# Reading an antibody interface with a bacterial ferredoxin, swap by swap

This site asks a binder to do two kinds of chemistry at once. A helix offers aromatic and aliphatic side chains with a charged lysine among them, while a nearby strand and loop expose backbone groups that can hydrogen-bond. The target is a 4Fe-4S ferredoxin-type domain-containing protein from Flavobacteriales, and the binder is an antibody Fv.

Target sequence: MFIISFQRKKCIGCNYCIESSPLHFKMSKTDGKSFLLNSIKKKNFYILKTNNYFTYLKCKIASTICPVNIIKLFYINCFIKN

Starting design: VH: QVQLQESGPGLVKPSETLSLTCTVSGFSLSNYGVHWVRQAPGKGLEWLGVIFTDGYANYNTPFTSRLTISVDTSKNQFSLKLSSVTAADTAVYYCARDDQTPLAHWGQGTLVTVSS VL: EIVLTQSPDFQSVTPKEKVTITCRASQSVYILLHWYQQKPDQSPKLLIKHASTLESGIPSRFSGSGSGTDFTLTINSLEAEDAATYYCQQDYGKLPTFGQGTKLEIK

Folding the sequences together gives this model.
Amino acid sequence: MFIISFQRKKCIGCNYCIESSPLHFKMSKTDGKSFLLNSIKKKNFYILKTNNYFTYLKCKIASTICPVNIIKLFYINCFIKN
Amino acid sequence: QVQLQESGPGLVKPSETLSLTCTVSGFSLSNYGVHWVRQAPGKGLEWLGVIFTDGYANYNTPFTSRLTISVDTSKNQFSLKLSSVTAADTAVYYCARDDQTPLAHWGQGTLVTVSS
Amino acid sequence: EIVLTQSPDFQSVTPKEKVTITCRASQSVYILLHWYQQKPDQSPKLLIKHASTLESGIPSRFSGSGSGTDFTLTINSLEAEDAATYYCQQDYGKLPTFGQGTKLEIK
Repeated sequence: MFIISFQRKKCIGCNYCIESSPLHFKMSKTDGKSFLLNSIKKKNFYILKTNNYFTYLKCKIASTICPVNIIKLFYINCFIKN
Repeated sequence: QVQLQESGPGLVKPSETLSLTCTVSGFSLSNYGVHWVRQAPGKGLEWLGVIFTDGYANYNTPFTSRLTISVDTSKNQFSLKLSSVTAADTAVYYCARDDQTPLAHWGQGTLVTVSS
Repeated sequence: EIVLTQSPDFQSVTPKEKVTITCRASQSVYILLHWYQQKPDQSPKLLIKHASTLESGIPSRFSGSGSGTDFTLTINSLEAEDAATYYCQQDYGKLPTFGQGTKLEIK
């Protein structure tokens, strides 16, 4: 399972993630910050969980381009005990 | 700390199946995938595929019919099988950890020669 | 498939000189372009990630620049140990691809 984590409160509204990954990031007209589509808010983070490798790759573009480094990606297998 | 080590037969006959393992340590298998990359002698690097520890794999298009990548988490091993090999499959084979960034942790590579 | 074309294929260079290697992508890869050094009988070593970010432990004489389709690796004041083959790599596309390589030799 791939996890995309977005710390939205630190977003500066540059739109780079929206332009690079428009299927997954949209502009919020309420505050001009980016919003991660299909994510669930967990405290200060918006979390998208997916098994789609292509979604992971597209969000990696957004993560790399983000000037404030608030989009993080990682893999987790919850069935491995370590 | 992070270590990857490829191992395999060295020599494989044409039309047979090439089988390799990548043994890993120094990181949690719950959090990382592994890529396979090869390099024919005197040639450039060719990406083969990636696998994550739930068994999900994604392959380079030319290899989808011949290549199988697998994982055994109990042994800390990733495996590669390439069927119906020819001389064109002679290469050094590498495994590398998926770090969510470019490939920074590589094994040392293992040479596989396809010859009669 | 995104094709990366490096230039030159080969260069013989004198120590202390500045060396420039280019990589051109067949379509924009934004900044998802990385540089590797490979010495004979060794695995590739990551030098530069995301076009211009120096990997930890890499000497500051290495630098990268560019975005979109045109990228440059620069070695300021070449050292003898920099004799190697250099590859660019992109991971923007569905399939990661590598350039054909640039071999540097010391005169």

Every structure and outcome here comes from a model's prediction, and none from an assay. Numbering runs sequentially along each chain. Antibody residues carry VH or VL, and all others belong to the target.

At the start, VL sits along the helix, while VH reaches from Tyr53 and Tyr56 on that helix to the strand and loop around Tyr75 and Asn77. Each round alters the current lead, the best design so far, and is ranked against it.

## Round 1: VL D91S

With VL D91S, predicted affinity falls sharply. VL Asp91 in CDR-L3 forms a salt bridge with Lys60, and with serine there the model cannot place the antibody reliably. A short, neutral hydroxyl is probably a poor substitute for a carboxylate facing lysine. The starting design remains the current lead.

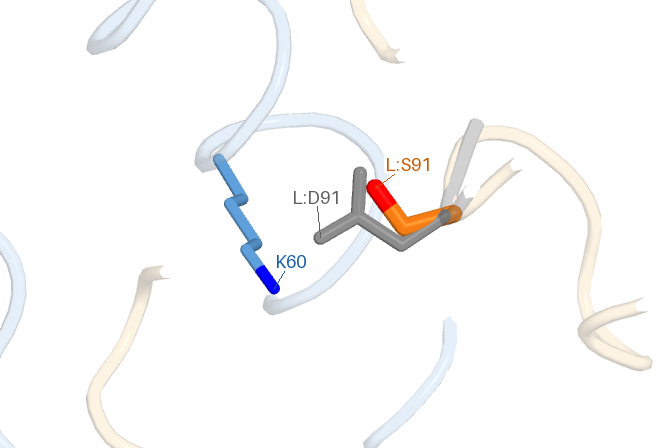
VL D91S beside target Lys60, with the old side chain in gray, the new one in orange and the target in blue. Here and below, any dashes link polar atoms that lie close in one sampled model; the text follows the consensus of the predictions, so the two can differ.

## Round 2: VL H50N

VL H50N ranks higher and becomes the current lead. Histidine and asparagine at this CDR-L2 position both rest against Thr64, so the contacts do not explain the gain. The smaller amide may simply fit beside the helix more easily.

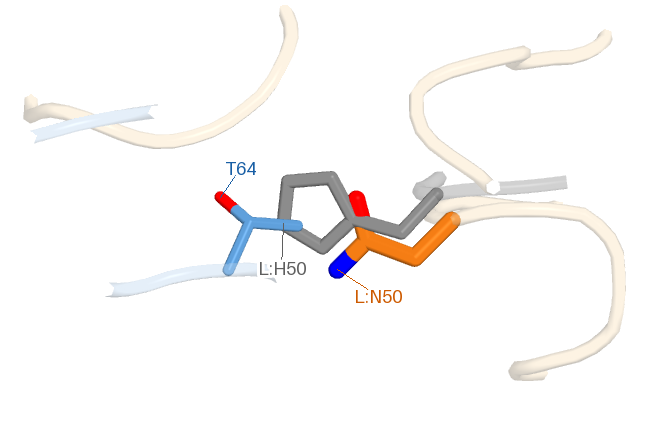
VL H50N beside target Thr64.

## Round 3: VH N31Y/VL L32T

The pair VH N31Y/VL L32T is much less likely to bind, by the model, and is dropped. In CDR-H1, VH Asn31 hydrogen-bonds to the Tyr75 backbone, whereas tyrosine lies against Ile76 and bonds to Asn82. Neighbouring VH Ser30 trades its packing on Ile80 for a bond to that residue's backbone.

In CDR-L1, VL Leu32 covers Ile61 and Thr64, but threonine reaches only Thr64. Either the lost strand bond or the reduced hydrophobic cover could be responsible.

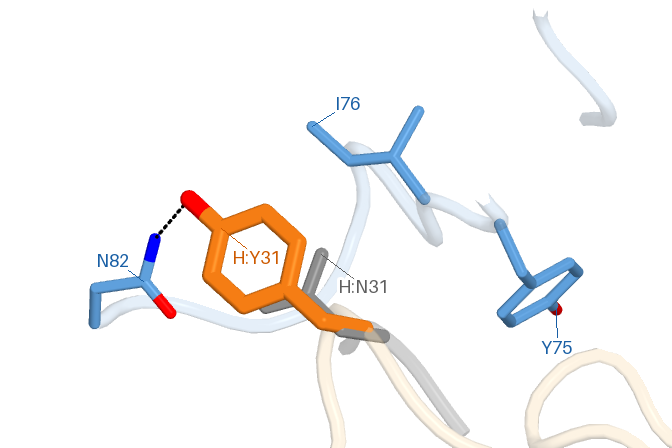
VH N31Y with target Tyr75, Ile76 and Asn82.

## Round 4: VH D54S

VH D54S decreases predicted affinity greatly, so the aspartate stays. VH Asp54 in CDR-H2 hydrogen-bonds to Tyr75 through both backbone and side chain, and serine keeps only the backbone bond. VH Thr53 picks up a bond to Tyr75, which apparently cannot make up for the missing carboxylate.

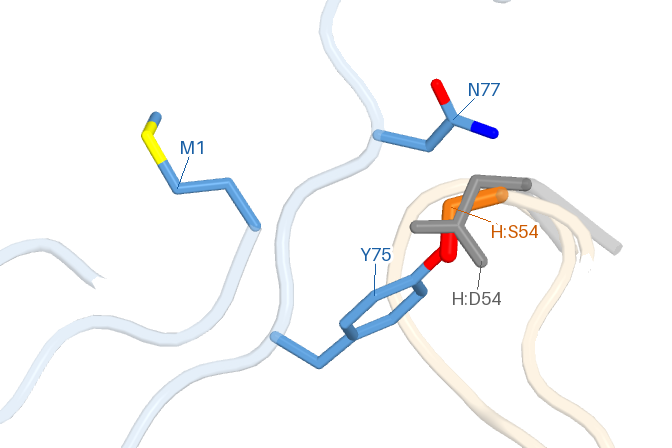
VH D54S with target Met1, Tyr75 and Asn77.

## Round 5: VH S28G/VL Y92P

VH S28G/VL Y92P ranks far lower and is set aside. In the current lead, VH Ser28 only grazes Asn82, while VL Tyr92 lies against Ile61. The variant has no dependable predicted complex. Proline removes the aromatic ring and may distort CDR-L3, and glycine may loosen CDR-H1, but their effects cannot be separated.

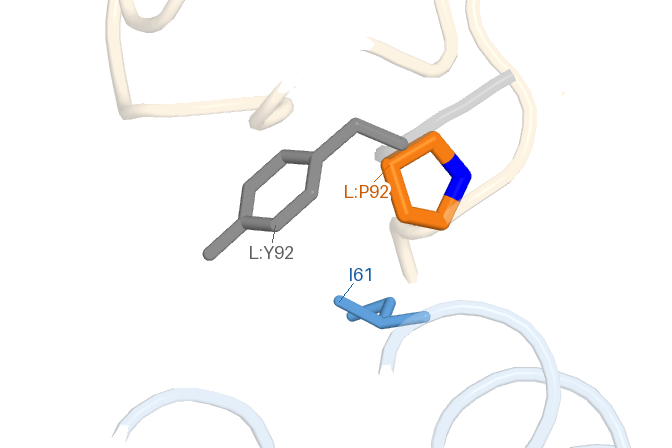
VL Y92P beside target Ile61.

## Round 6: VH Y56F/Q100R

Predicted affinity rises with VH Y56F/Q100R, and both swaps carry forward. VH Phe56 in CDR-H2 meets Tyr53 just as the tyrosine does. In CDR-H3, VH Gln100 touches only target Tyr56, whereas arginine also reaches Leu73 and Phe74. A long side chain spanning helix and strand is a plausible source of the gain, although neither swap is tested alone.

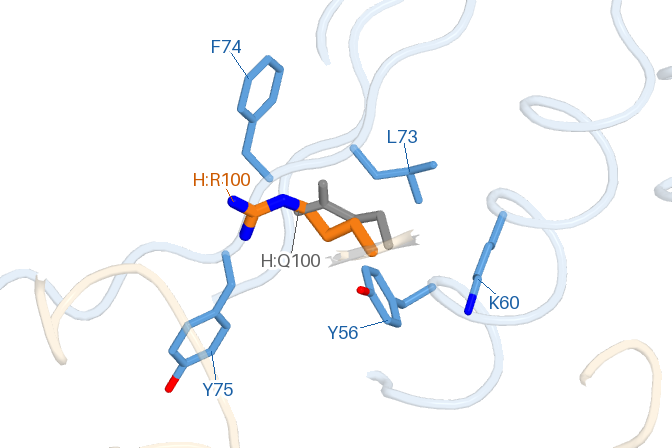
VH Q100R with target Tyr56, Lys60, Leu73, Phe74 and Tyr75.

## Round 7: VH D98S

After VH D98S, predicted affinity falls steeply, and the current lead stands. VH Asp98 in CDR-H3 hydrogen-bonds to target Tyr56, and the serine variant yields no trustworthy arrangement. A carboxylate is a good acceptor for a phenolic hydroxyl, and serine may be too short to take over.

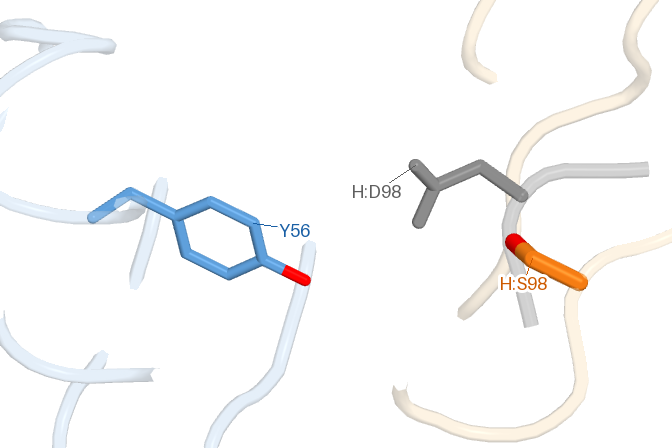
VH D98S beside target Tyr56.

## Round 8: VH F56L

VH F56L is more likely to bind, by the model, and becomes the current lead. Leucine keeps the phenylalanine's contact with Tyr53 and adds one with Phe2. Its branched, nonpolar side chain seems to fit against these two aromatics better than a flat ring does.

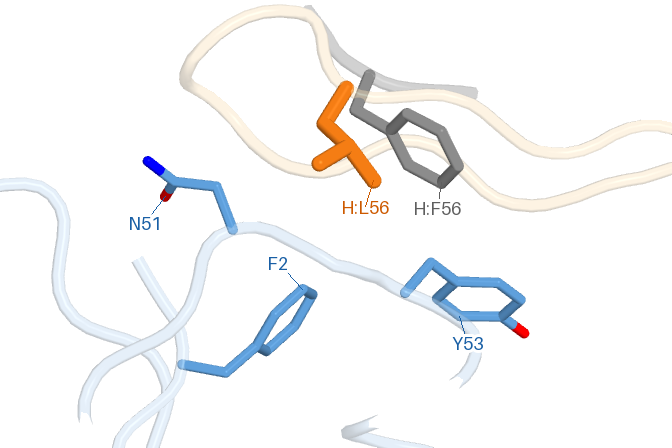
VH F56L with target Phe2, Asn51 and Tyr53.

## Round 9: VH L56F/VL L32F

VH L56F/VL L32F ranks far lower and is not kept. In the current lead, VH Leu56 touches Phe2 and Tyr53, and VL Leu32 nestles against Ile61, Thr64 and Ile65. The model finds no convincing placement for the variant.

Because the VH swap undoes round 8, this is the round 6 design plus VL L32F. That comparison points to VL Phe32 as the main problem, perhaps because its ring crowds the helix.

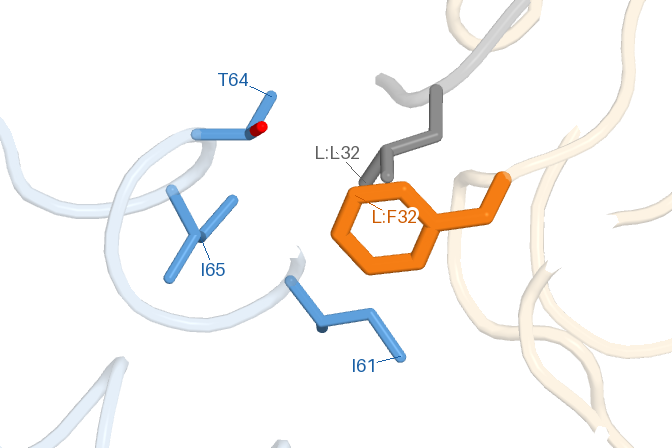
VL L32F with target Ile61, Thr64 and Ile65.

## Round 10: VH T53R/VL L32F

Predicted affinity decreases sharply for VH T53R/VL L32F, and neither swap is adopted. VH Thr53 in CDR-H2 bonds through its backbone to Tyr75 and Asn77, bonds through its hydroxyl to Asn77, and touches Ile80. The variant's geometry is too uncertain to read. Replacing VL Leu32 on the helix could explain the fall by itself, so little can be concluded about the arginine.

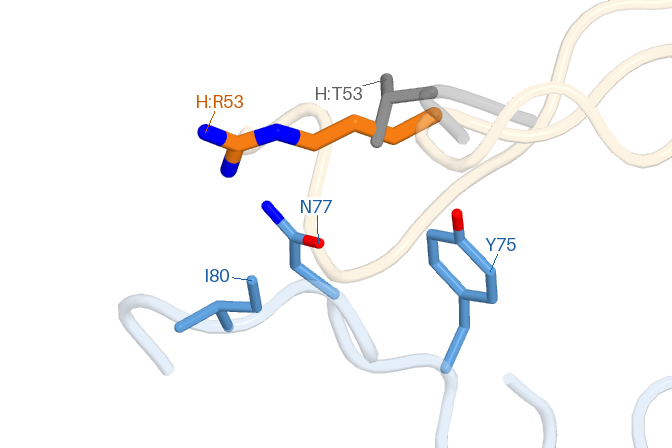
VH T53R with target Tyr75, Asn77 and Ile80.

## Round 11: VH D54Y/VL Y92V

By the model, VH D54Y/VL Y92V is far less likely to bind, leaving the current lead in place. VH Tyr54 gives up the aspartate's bonds to Tyr75 and lies against Asn77, Cys78 and Phe79. Nearby, VH Ser30 loses Ile80 and VH Thr53 loses its backbone bond to Asn77.

VL Val92 still touches Ile61, and VL Tyr30 gains Ser20 and Ile61. The added packing apparently does not repay the lost hydrogen bonds, though the VL swap may also contribute to the fall.

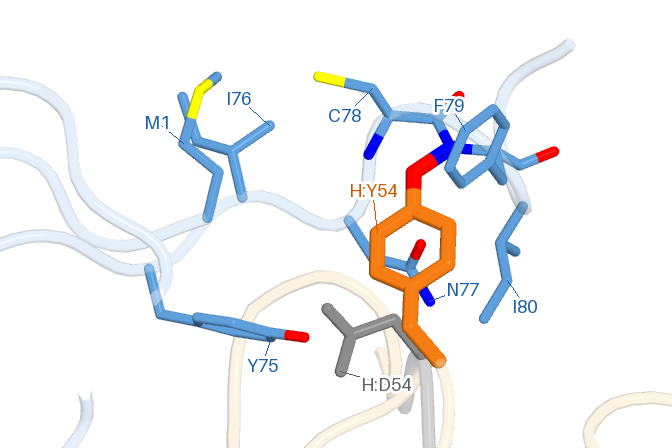
VH D54Y with target Tyr75, Asn77, Cys78 and Phe79.

## Round 12: VH D54G

VH D54G ranks lower and is discarded. Glycine keeps the backbone bond to Tyr75 but has no side chain to bond with. VH Thr53 loses its backbone bonds to Tyr75 and Asn77, and VH Ser30 loses Ile80. Meanwhile VH Leu56 gains Asn51, and VH Arg100 bonds to the Leu73 backbone. These new contacts may be why glycine costs less than serine does in round 4, although the two swaps start from different leads.

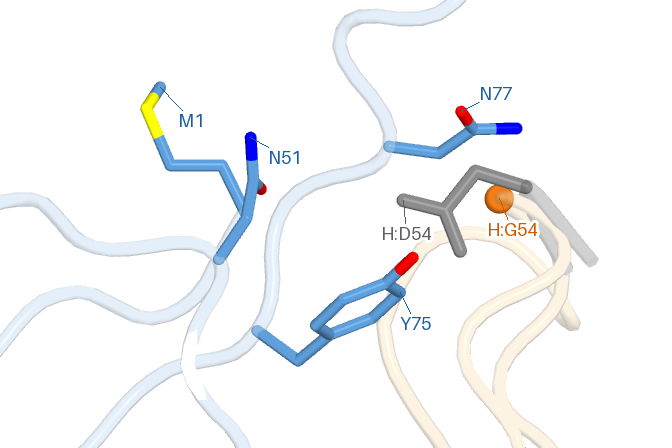
VH D54G with target Met1, Asn51, Tyr75 and Asn77.

## Round 13: VH Y32L/VL N50Y

With VH Y32L/VL N50Y, predicted affinity falls a long way, and the current lead is unchanged. VH Tyr32 in CDR-H1 only brushes Tyr75, while VL Asn50 sits against Thr64. No reliable complex emerges for the variant. Crowding by VL Tyr50 would agree with round 2, but VH Tyr32 might also be supporting its own loop.

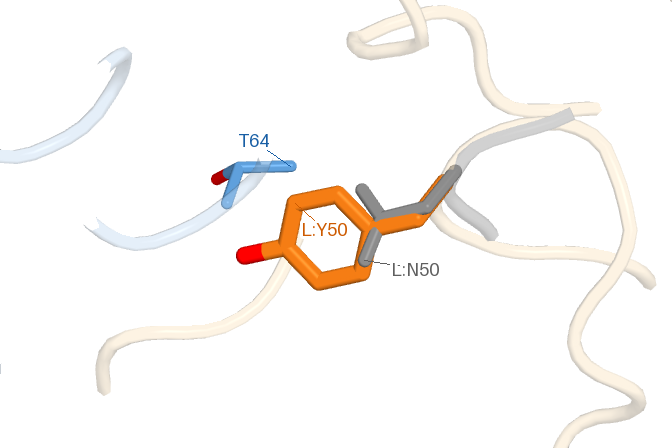
VL N50Y beside target Thr64, with the variant laid onto the earlier design's pose.

## Round 14: VH S30T/T53N

VH S30T/T53N ranks much lower and is left behind. VH Ser30 makes a backbone-to-backbone bond with Asn77, touches Ile80 and bonds to Asn82, whereas threonine merely rests on Asn77. VH Asn53 replaces the threonine's bonds and packing with a glancing contact to Tyr75.

VH Asn31 also loses its Tyr75 bond and framework VH Thr73 loses Ile80, although VH Asp54 gains a bond to the Met1 backbone. Together, two mild-looking swaps appear to unsettle a network that depends on close geometric fit.

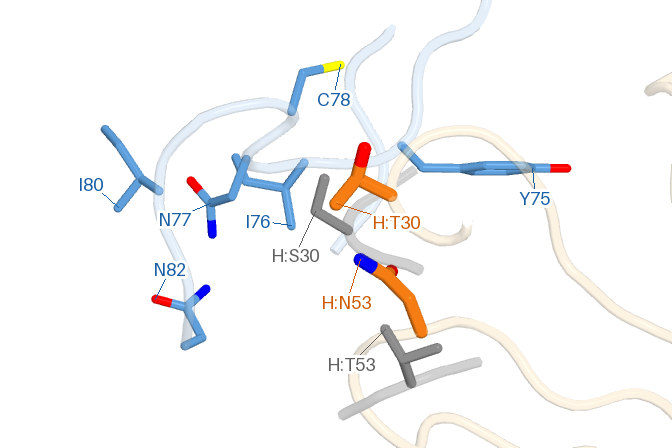
VH S30T/T53N with target Tyr75, Asn77, Ile80 and Asn82.

## Round 15: VH D54S/VL D91G

VH D54S/VL D91G brings a large decrease in predicted affinity and is not carried forward. It removes the carboxylates that engage Tyr75 and Lys60, and the model cannot settle on a complex. Rounds 1 and 4 suggest that either loss would be costly.

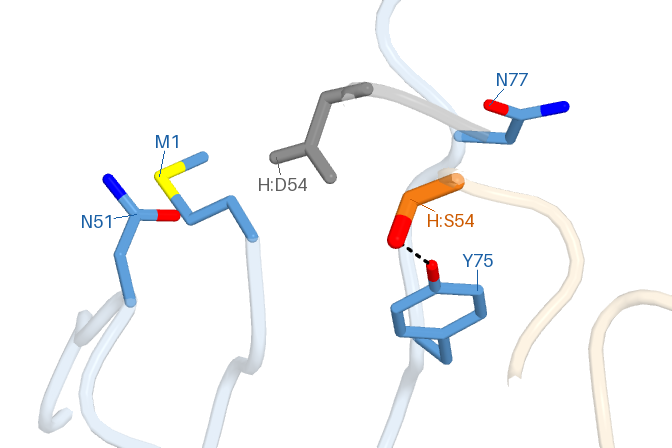
VH D54S with target Met1, Asn51, Tyr75 and Asn77.

## The resulting design: VH Y56L/Q100R with VL H50N

The lead from round 8 is the best of the series. It ranks far higher than the start, and the model is moderately confident of its interface.

Final design: VH: QVQLQESGPGLVKPSETLSLTCTVSGFSLSNYGVHWVRQAPGKGLEWLGVIFTDGLANYNTPFTSRLTISVDTSKNQFSLKLSSVTAADTAVYYCARDDRTPLAHWGQGTLVTVSS VL: EIVLTQSPDFQSVTPKEKVTITCRASQSVYILLHWYQQKPDQSPKLLIKNASTLESGIPSRFSGSGSGTDFTLTINSLEAEDAATYYCQQDYGKLPTFGQGTKLEIK

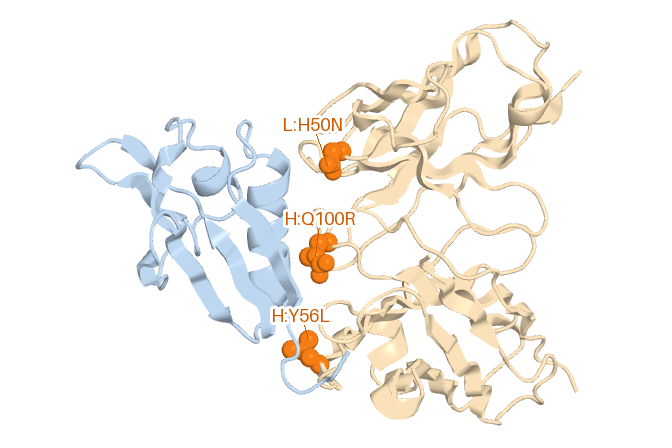
The whole final complex, with the target in pale blue, the antibody in pale orange and the side chains that differ from the start as orange spheres.

## What this target wants

Along the strand and loop, the predictions favor compact polar residues: VH Ser30, VH Asn31 and VH Thr53, hydrogen-bonded around Tyr75 and Asn77. They also favor keeping three carboxylates, with VH Asp54 facing Tyr75, VH Asp98 facing target Tyr56 and VL Asp91 paired with Lys60.

On the nonpolar surfaces, fit seems to matter more than size. The preferred design places VH Leu56 and the untested VH Phe52 against Phe2 and Tyr53, with VL Leu32 and VL Tyr92 against Ile61. It has the modest amide of VL Asn50 beside Thr64, and the long VH Arg100, tested only in a pair, reaching Leu73 and Phe74.

The predictions argue against neutralizing those aspartates, putting aromatic rings at VL positions 32 or 50, and trading the hydrogen bonds along the strand and loop for extra packing.